# Fitting a nanobody to an Acidocella single-stranded DNA-binding protein

This site on the single-stranded DNA-binding protein from Acidocella poses a problem of mixed chemistry. It is rich in arginine and lysine, whose charged tips sit on long, partly greasy stems, and among them lie acidic residues, hydrophobic side chains and exposed loop backbone. A binder has to make up for the water it strips from these groups, whether by pairing charges, forming hydrogen bonds or burying nonpolar surface.

Target sequence: MADINQVELMGRLGSDAEIRTTQSGRDVASFSIATDTGWYDKDKGEWRKNLHWHKIVTFQPGLIGVLRDKGKKGVRVIVNGELSYRAWRKDGETTDRSEAEIIVGNDGGINFIDRDRAEPA

Starting nanobody: QVQLVESGGGPVEAGGSLRLSCAASGRLFSDDFMAWFRQAPGKEREFLSVLPLSETKASIADSVKGRFTMSRDPAKITVYLQMNGLKPEDTAVYYCAAGWWPDDYDYVKRSDVDDWGQGTQVTVSS

All structures and binding outcomes here are computational predictions, and none has been measured at the bench. Residues are numbered sequentially along each chain, not by an antibody scheme. Each mutant is made from, and compared with, the baseline, meaning the best design up to that point.

## 1. D to G at position 114

Changing D to G at position 114, in CDR3, lowers predicted affinity, so the starting design remains the baseline. The binder's aspartate forms a salt bridge with target K73, whereas the mutant cannot be placed reliably on the target. Glycine removes the charge and also loosens the backbone, and either could contribute.

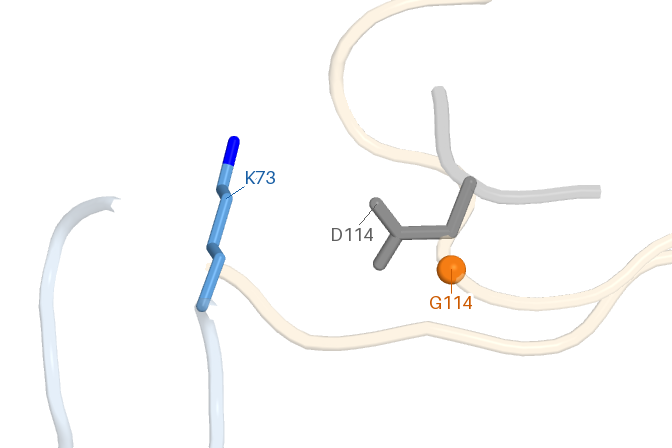
The D to G mutation at position 114 beside target K73, with the old side chain in gray, the new residue in orange and the target in blue. Dashes in these pictures mark polar contacts in a single prediction; the description keeps to bonds found in a majority of the models.

## 2. R to Y at position 27

With R to Y at position 27, in CDR1, the modelled interface improves, and this mutant becomes the baseline. The arginine lies along target R115, D116 and R117 and hydrogen-bonds to the R115 backbone, but it brings its positive charge close to that of R117. Tyrosine covers the same stretch and hydrogen-bonds to R117 instead. The gain plausibly comes from replacing a repulsion with a polar contact while keeping the packing.

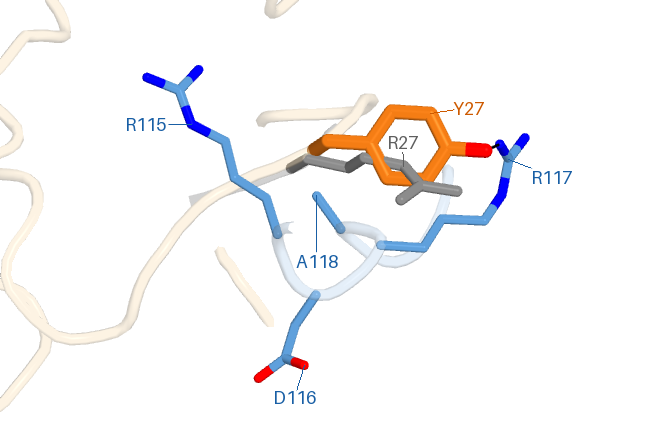
The R to Y mutation at position 27, with target R115, D116, R117 and A118.

## 3. D to T at position 114

Predicted affinity is much lower after D to T at position 114, and the aspartate stays. The baseline has its salt bridge to target K73, but this mutant has no dependable binding mode. Threonine does not loosen the backbone as glycine does, so the lost charge is the likelier common cause in this background.

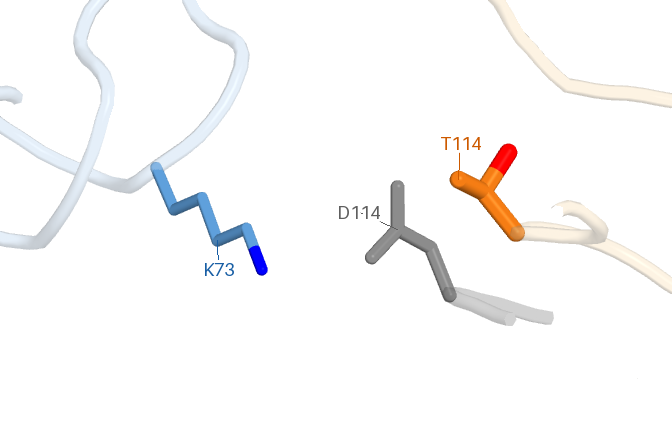
The D to T mutation at position 114, with target K73.

## 4. Y to D at position 27

Mutating Y to D at position 27 makes the modelled interface deteriorate sharply, and tyrosine is kept. An acid might seem a good partner for target R115 and R117, yet no convincing complex emerges. Aspartate lacks the ring that rests against this loop, and it may also be repelled by target D116.

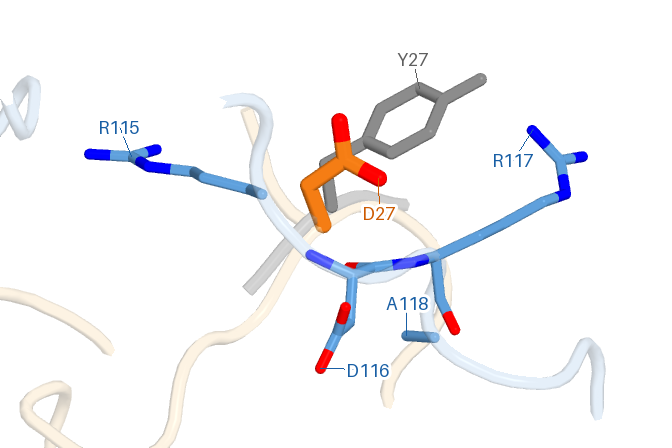
The Y to D mutant at position 27, laid onto the baseline pose beside target R115 through A118.

## 5. Y to W at position 27

Y to W at position 27 gives far lower predicted affinity and is dropped. Tyrosine's contacts with target R115 through R117 give way to an uncertain placement, so an aromatic ring alone is not enough. The indole may be too bulky, or unable to reproduce the hydrogen bond to R117.

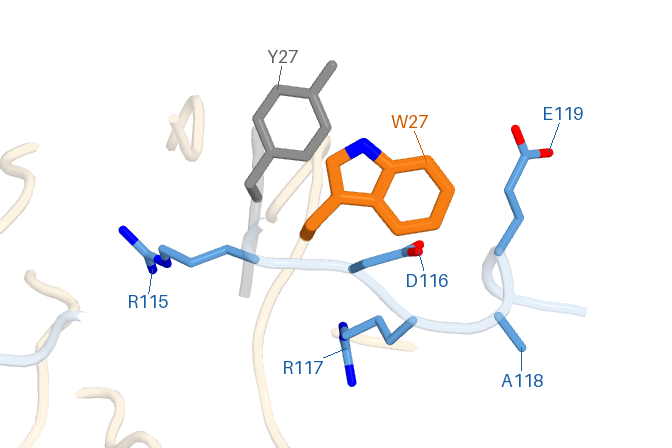
The Y to W mutation at position 27, with target R115 through E119.

## 6. P to T at position 102

After P to T at position 102, in CDR3, the modelled interface deteriorates badly, and the baseline is unchanged. Proline nestles against target A34, L51 and W53 while its backbone hydrogen-bonds to K49. The mutant offers no trustworthy contacts to compare. Proline probably suits this nonpolar patch better than a hydroxyl-bearing residue, and may also hold the loop in shape.

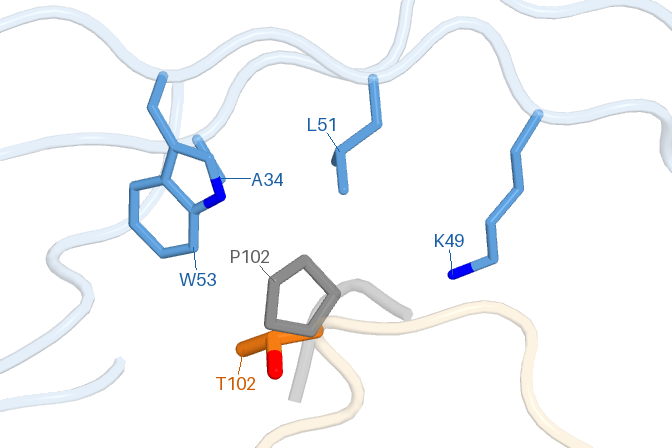
The P to T mutant at position 102, laid onto the baseline pose with target A34, K49, L51 and W53.

## 7. F to L at position 29

F to L at position 29, in CDR1, leaves predicted affinity much lower and is not kept. Phenylalanine sits among target R12, R76, I113, D114 and R115, and with leucine the docking becomes unreliable. Flat rings can stack against arginine's guanidinium group, an interaction that a smaller aliphatic side chain would presumably forfeit.

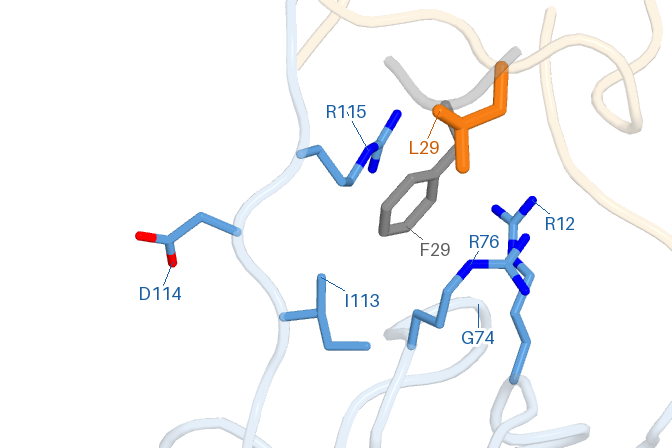
The F to L mutation at position 29, with target R12, G74, R76 and I113 through R115.

## 8. F to W at position 29

F to W at position 29 yields higher predicted affinity and is carried forward. Tryptophan keeps the contacts with target R12, R76, I113 and R115, though not with target D114, and binder I77 loses its contact with target A118. The gain therefore does not come from additional partners. A broader, more electron-rich ring may simply suit the arginine cluster better.

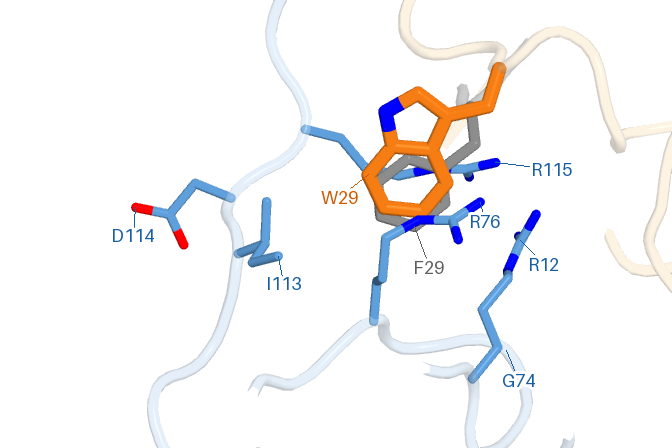
The F to W mutation at position 29, with target R12, G74, R76 and I113 through R115.

## 9. G to N at position 26

The modelled interface improves with G to N at position 26, in CDR1, giving a new baseline. Glycine makes a main-chain hydrogen bond with target A118. Asparagine instead leans on target R115 and hydrogen-bonds to the D116 backbone.

The surrounding contacts rearrange. Binder S25 takes over the bond to A118, binder Y27 leaves R115 and pairs its backbone with that of D116, and framework V2 now meets R115. This suggests that CDR1 settles into a better register along the target loop.

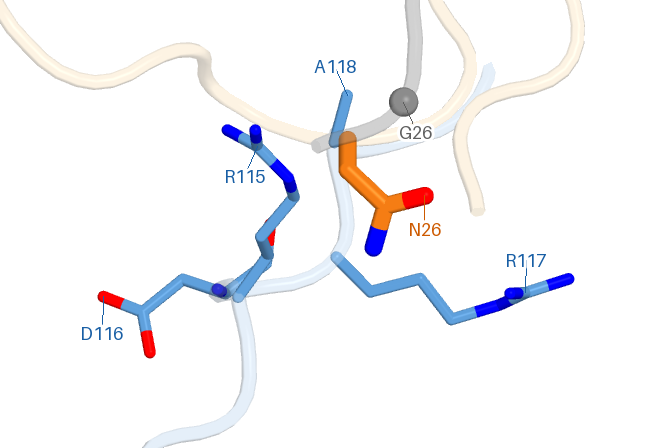
The G to N mutation at position 26, with target R115 through A118.

## 10. Positions 26, 27, 32 and 114

This mutant combines N to T at position 26, Y to F at position 27, D to K at position 32 and D to E at position 114. Predicted affinity is far lower, and none of them is kept.

In the baseline, binder N26 and Y27 hold target R115 through A118, D32 forms salt bridges with target R12 and R115, and binder D114 pairs with target K73. The mutant has no well-defined placement. Putting lysine beside those arginines is the obvious suspect, but its effect cannot be separated from the others.

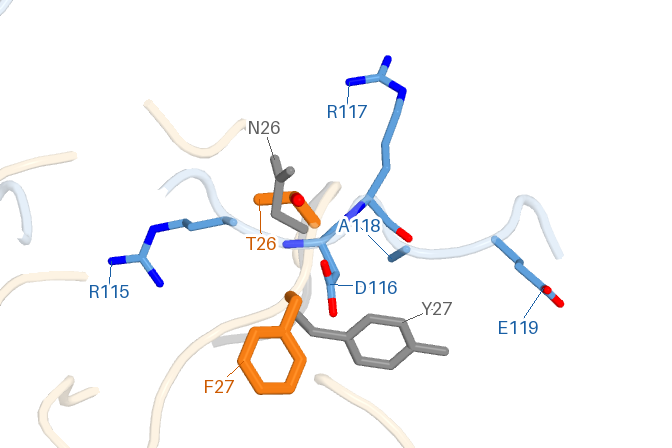
N to T at position 26 and Y to F at position 27, laid onto the baseline pose with target R115 through E119.

## 11. Positions 26, 31, 103 and 114

Here N to D at position 26 comes with D to S at position 31, D to E at position 103 and D to E at position 114. The modelled interface deteriorates severely, and the baseline stands.

Serine cannot keep the salt bridges from binder D31 to target R12 and R76. The other mutations alter residues that meet target R115 and D116 (position 26), graze K49 and L51 (position 103) and pair with K73 (position 114). With no credible complex to inspect, the blame cannot be assigned to any one of them.

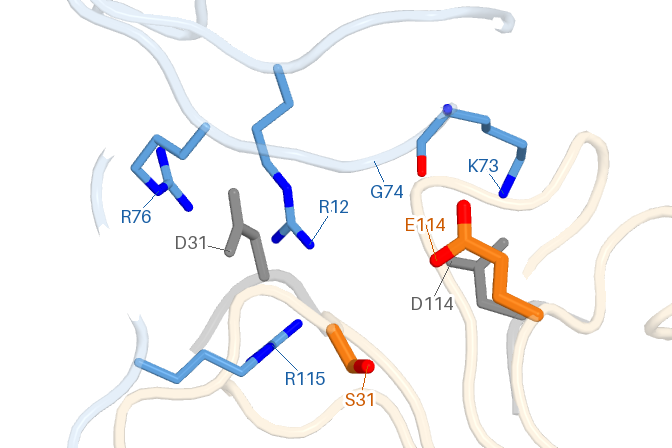
D to S at position 31 and D to E at position 114, laid onto the baseline pose with target R12, K73, G74, R76 and R115.

## 12. W to V at position 29

With W to V at position 29, predicted affinity is much lower, so tryptophan stays. Its contacts with target R12, R76, I113 and R115 have no reliable counterpart in the mutant. As with leucine, the likely trouble is the absence of a broad aromatic face.

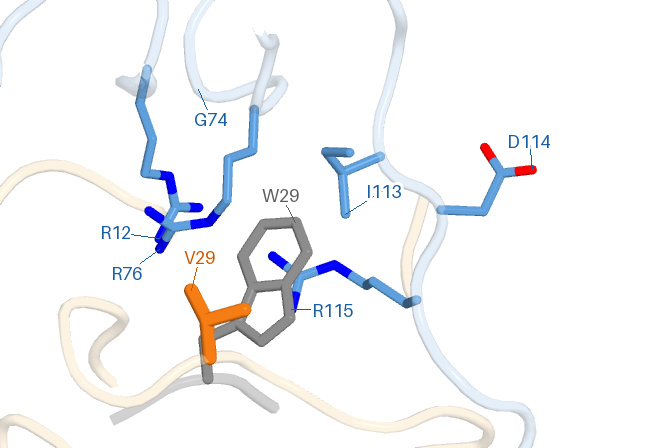
The W to V mutant at position 29, laid onto the baseline pose with target R12, G74, R76 and I113 through R115.

## 13. D to Q at position 114

D to Q at position 114 leaves predicted affinity essentially unchanged, and the baseline keeps aspartate. Glutamine trades the salt bridge with target K73 for a hydrogen bond to that residue's backbone. Binder W100 loses its own backbone bond to K73, while binder D112 picks up the salt bridge. The charge at position 114 thus appears dispensable when a neighbouring acid steps in.

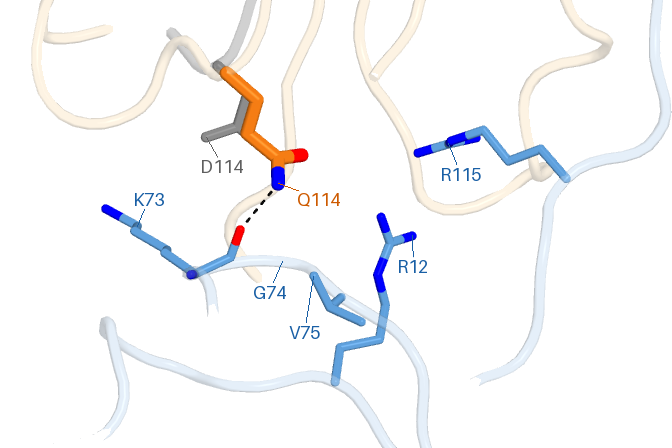
The D to Q mutation at position 114, with target R12, K73, G74, V75 and R115.

## 14. Positions 55, 56, 101 and 114

This mutant carries E to S at position 55 and T to S at position 56 in CDR2, plus W to S at position 101 and D to T at position 114 in CDR3. The modelled interface improves, and all four enter the baseline.

Binder E55, T56 and W101 have no persistent target contacts beforehand. Now S55 brushes target G45 and E46, S56 brushes G45, and the S101 backbone hydrogen-bonds to target K49. T114 only grazes target K73, with binder D112 again supplying the salt bridge. Meanwhile binder W100 gives up target L13 and its bond to K73, and P102 gives up target L51.

No single mutation can take the credit. Threonine at 114, very costly alone in an earlier baseline, is tolerated in this company, perhaps because D112 now engages the lysine.

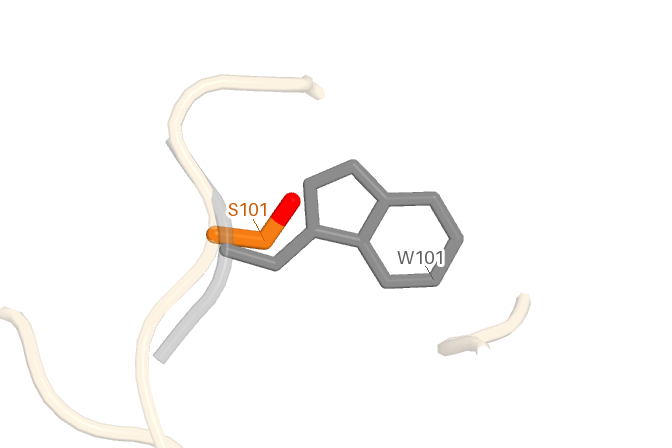
The W to S mutation at position 101, with no target residue near enough to be drawn.

## 15. S to A at position 101

S to A at position 101 gives far lower predicted affinity, and serine is retained. Serine's hydrogen bond to target K49 uses backbone atoms that alanine also has, yet the mutant cannot be docked with any certainty. The contacts do not explain this result.

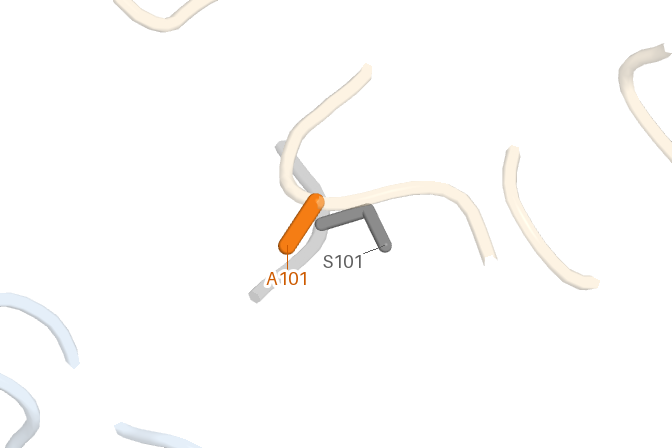
The S to A mutation at position 101, with no target residue within drawing range.

## 16. L to N at position 28

The modelled interface deteriorates with L to N at position 28, in CDR1, so leucine stays. It only skims target R115, and asparagine makes no lasting contact. Nearby, binder S25 and Y27 lose their main-chain bonds to target A118 and D116, and Y27 replaces N26 against R115. Leucine may therefore help indirectly, by keeping CDR1 in register.

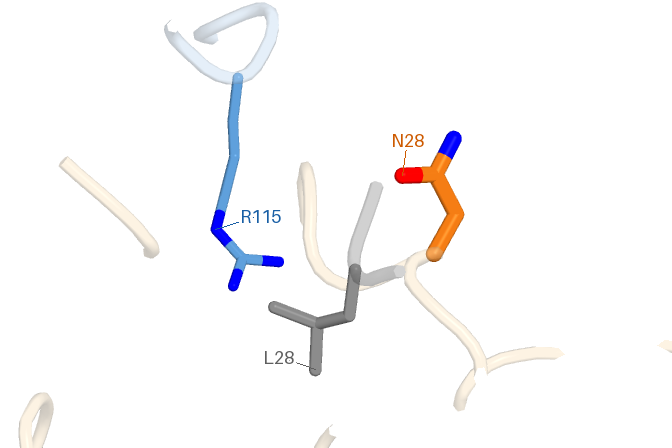
The L to N mutation at position 28, with target R115.

## 17. D to E at position 112

Changing D to E at position 112, in CDR3, lowers predicted affinity, and the mutation is discarded. The charge is the same, but the salt bridge to target K73 dwindles to a glancing contact. Binder N26 also loses target R117 and W29 loses target I113, although Y27 gains a backbone hydrogen bond to target R115. The extra methylene probably misplaces the carboxylate.

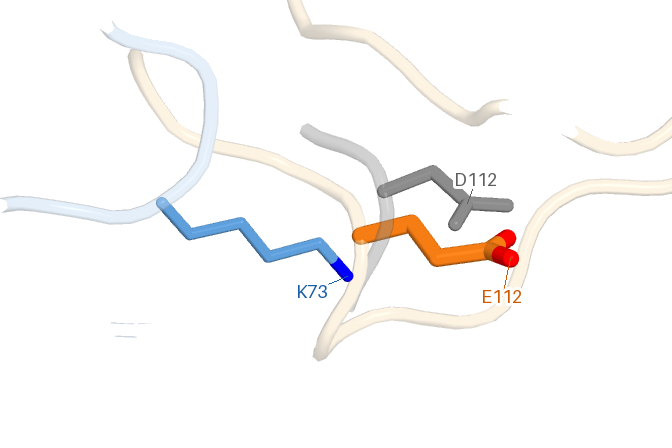
The D to E mutation at position 112, with target K73.

## What this target wants from a binder

The best design is mutant 14, with a confidently modelled interface and far higher predicted affinity than the start. It carries the new residues N26, Y27, W29, S55, S56, S101 and T114.

Final nanobody: QVQLVESGGGPVEAGGSLRLSCAASNYLWSDDFMAWFRQAPGKEREFLSVLPLSSSKASIADSVKGRFTMSRDPAKITVYLQMNGLKPEDTAVYYCAAGWSPDDYDYVKRSDVTDWGQGTQVTVSS

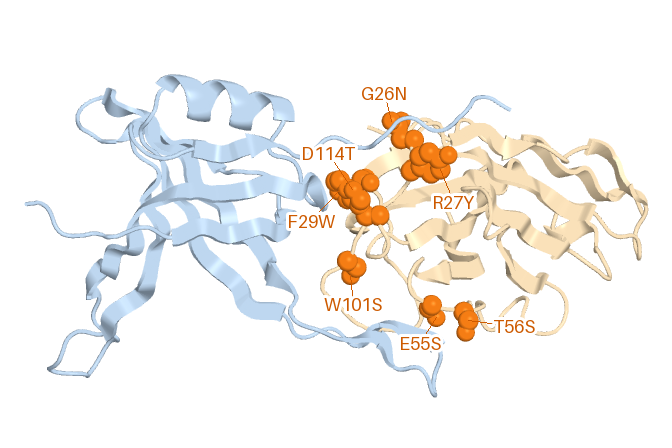
The final complex, with the target in pale blue, the binder in pale orange and side chains that differ from the start as orange spheres.

In CDR1, the predictions favor aromatic faces and acids against the target's arginines. Position 29 does best with tryptophan among target R12, R76 and R115, while binder D31 and D32 form salt bridges with that cluster, although neither acid is tested alone. Along target R115 through A118, the preference is for asparagine at 26 and tyrosine at 27, with backbone pairing from S25 and Y27 that L28 seems to support.

In CDR3, binder W100 covers target R12, G14, A34 and G74. The predictions favor proline at 102 against target W53 and serine over alanine at 101, where the backbone, like that of D103, bonds to target K49. Target K73 is best met by an aspartate, from position 114 or, in the final design, 112.

The predictions disfavor aliphatic residues at 29, a charged residue or tryptophan at 27, asparagine at 28, threonine at 102, and leaving target K73 without a well-placed acid. Even a conservative mutation can be costly, and one judged in a given baseline may behave differently in another.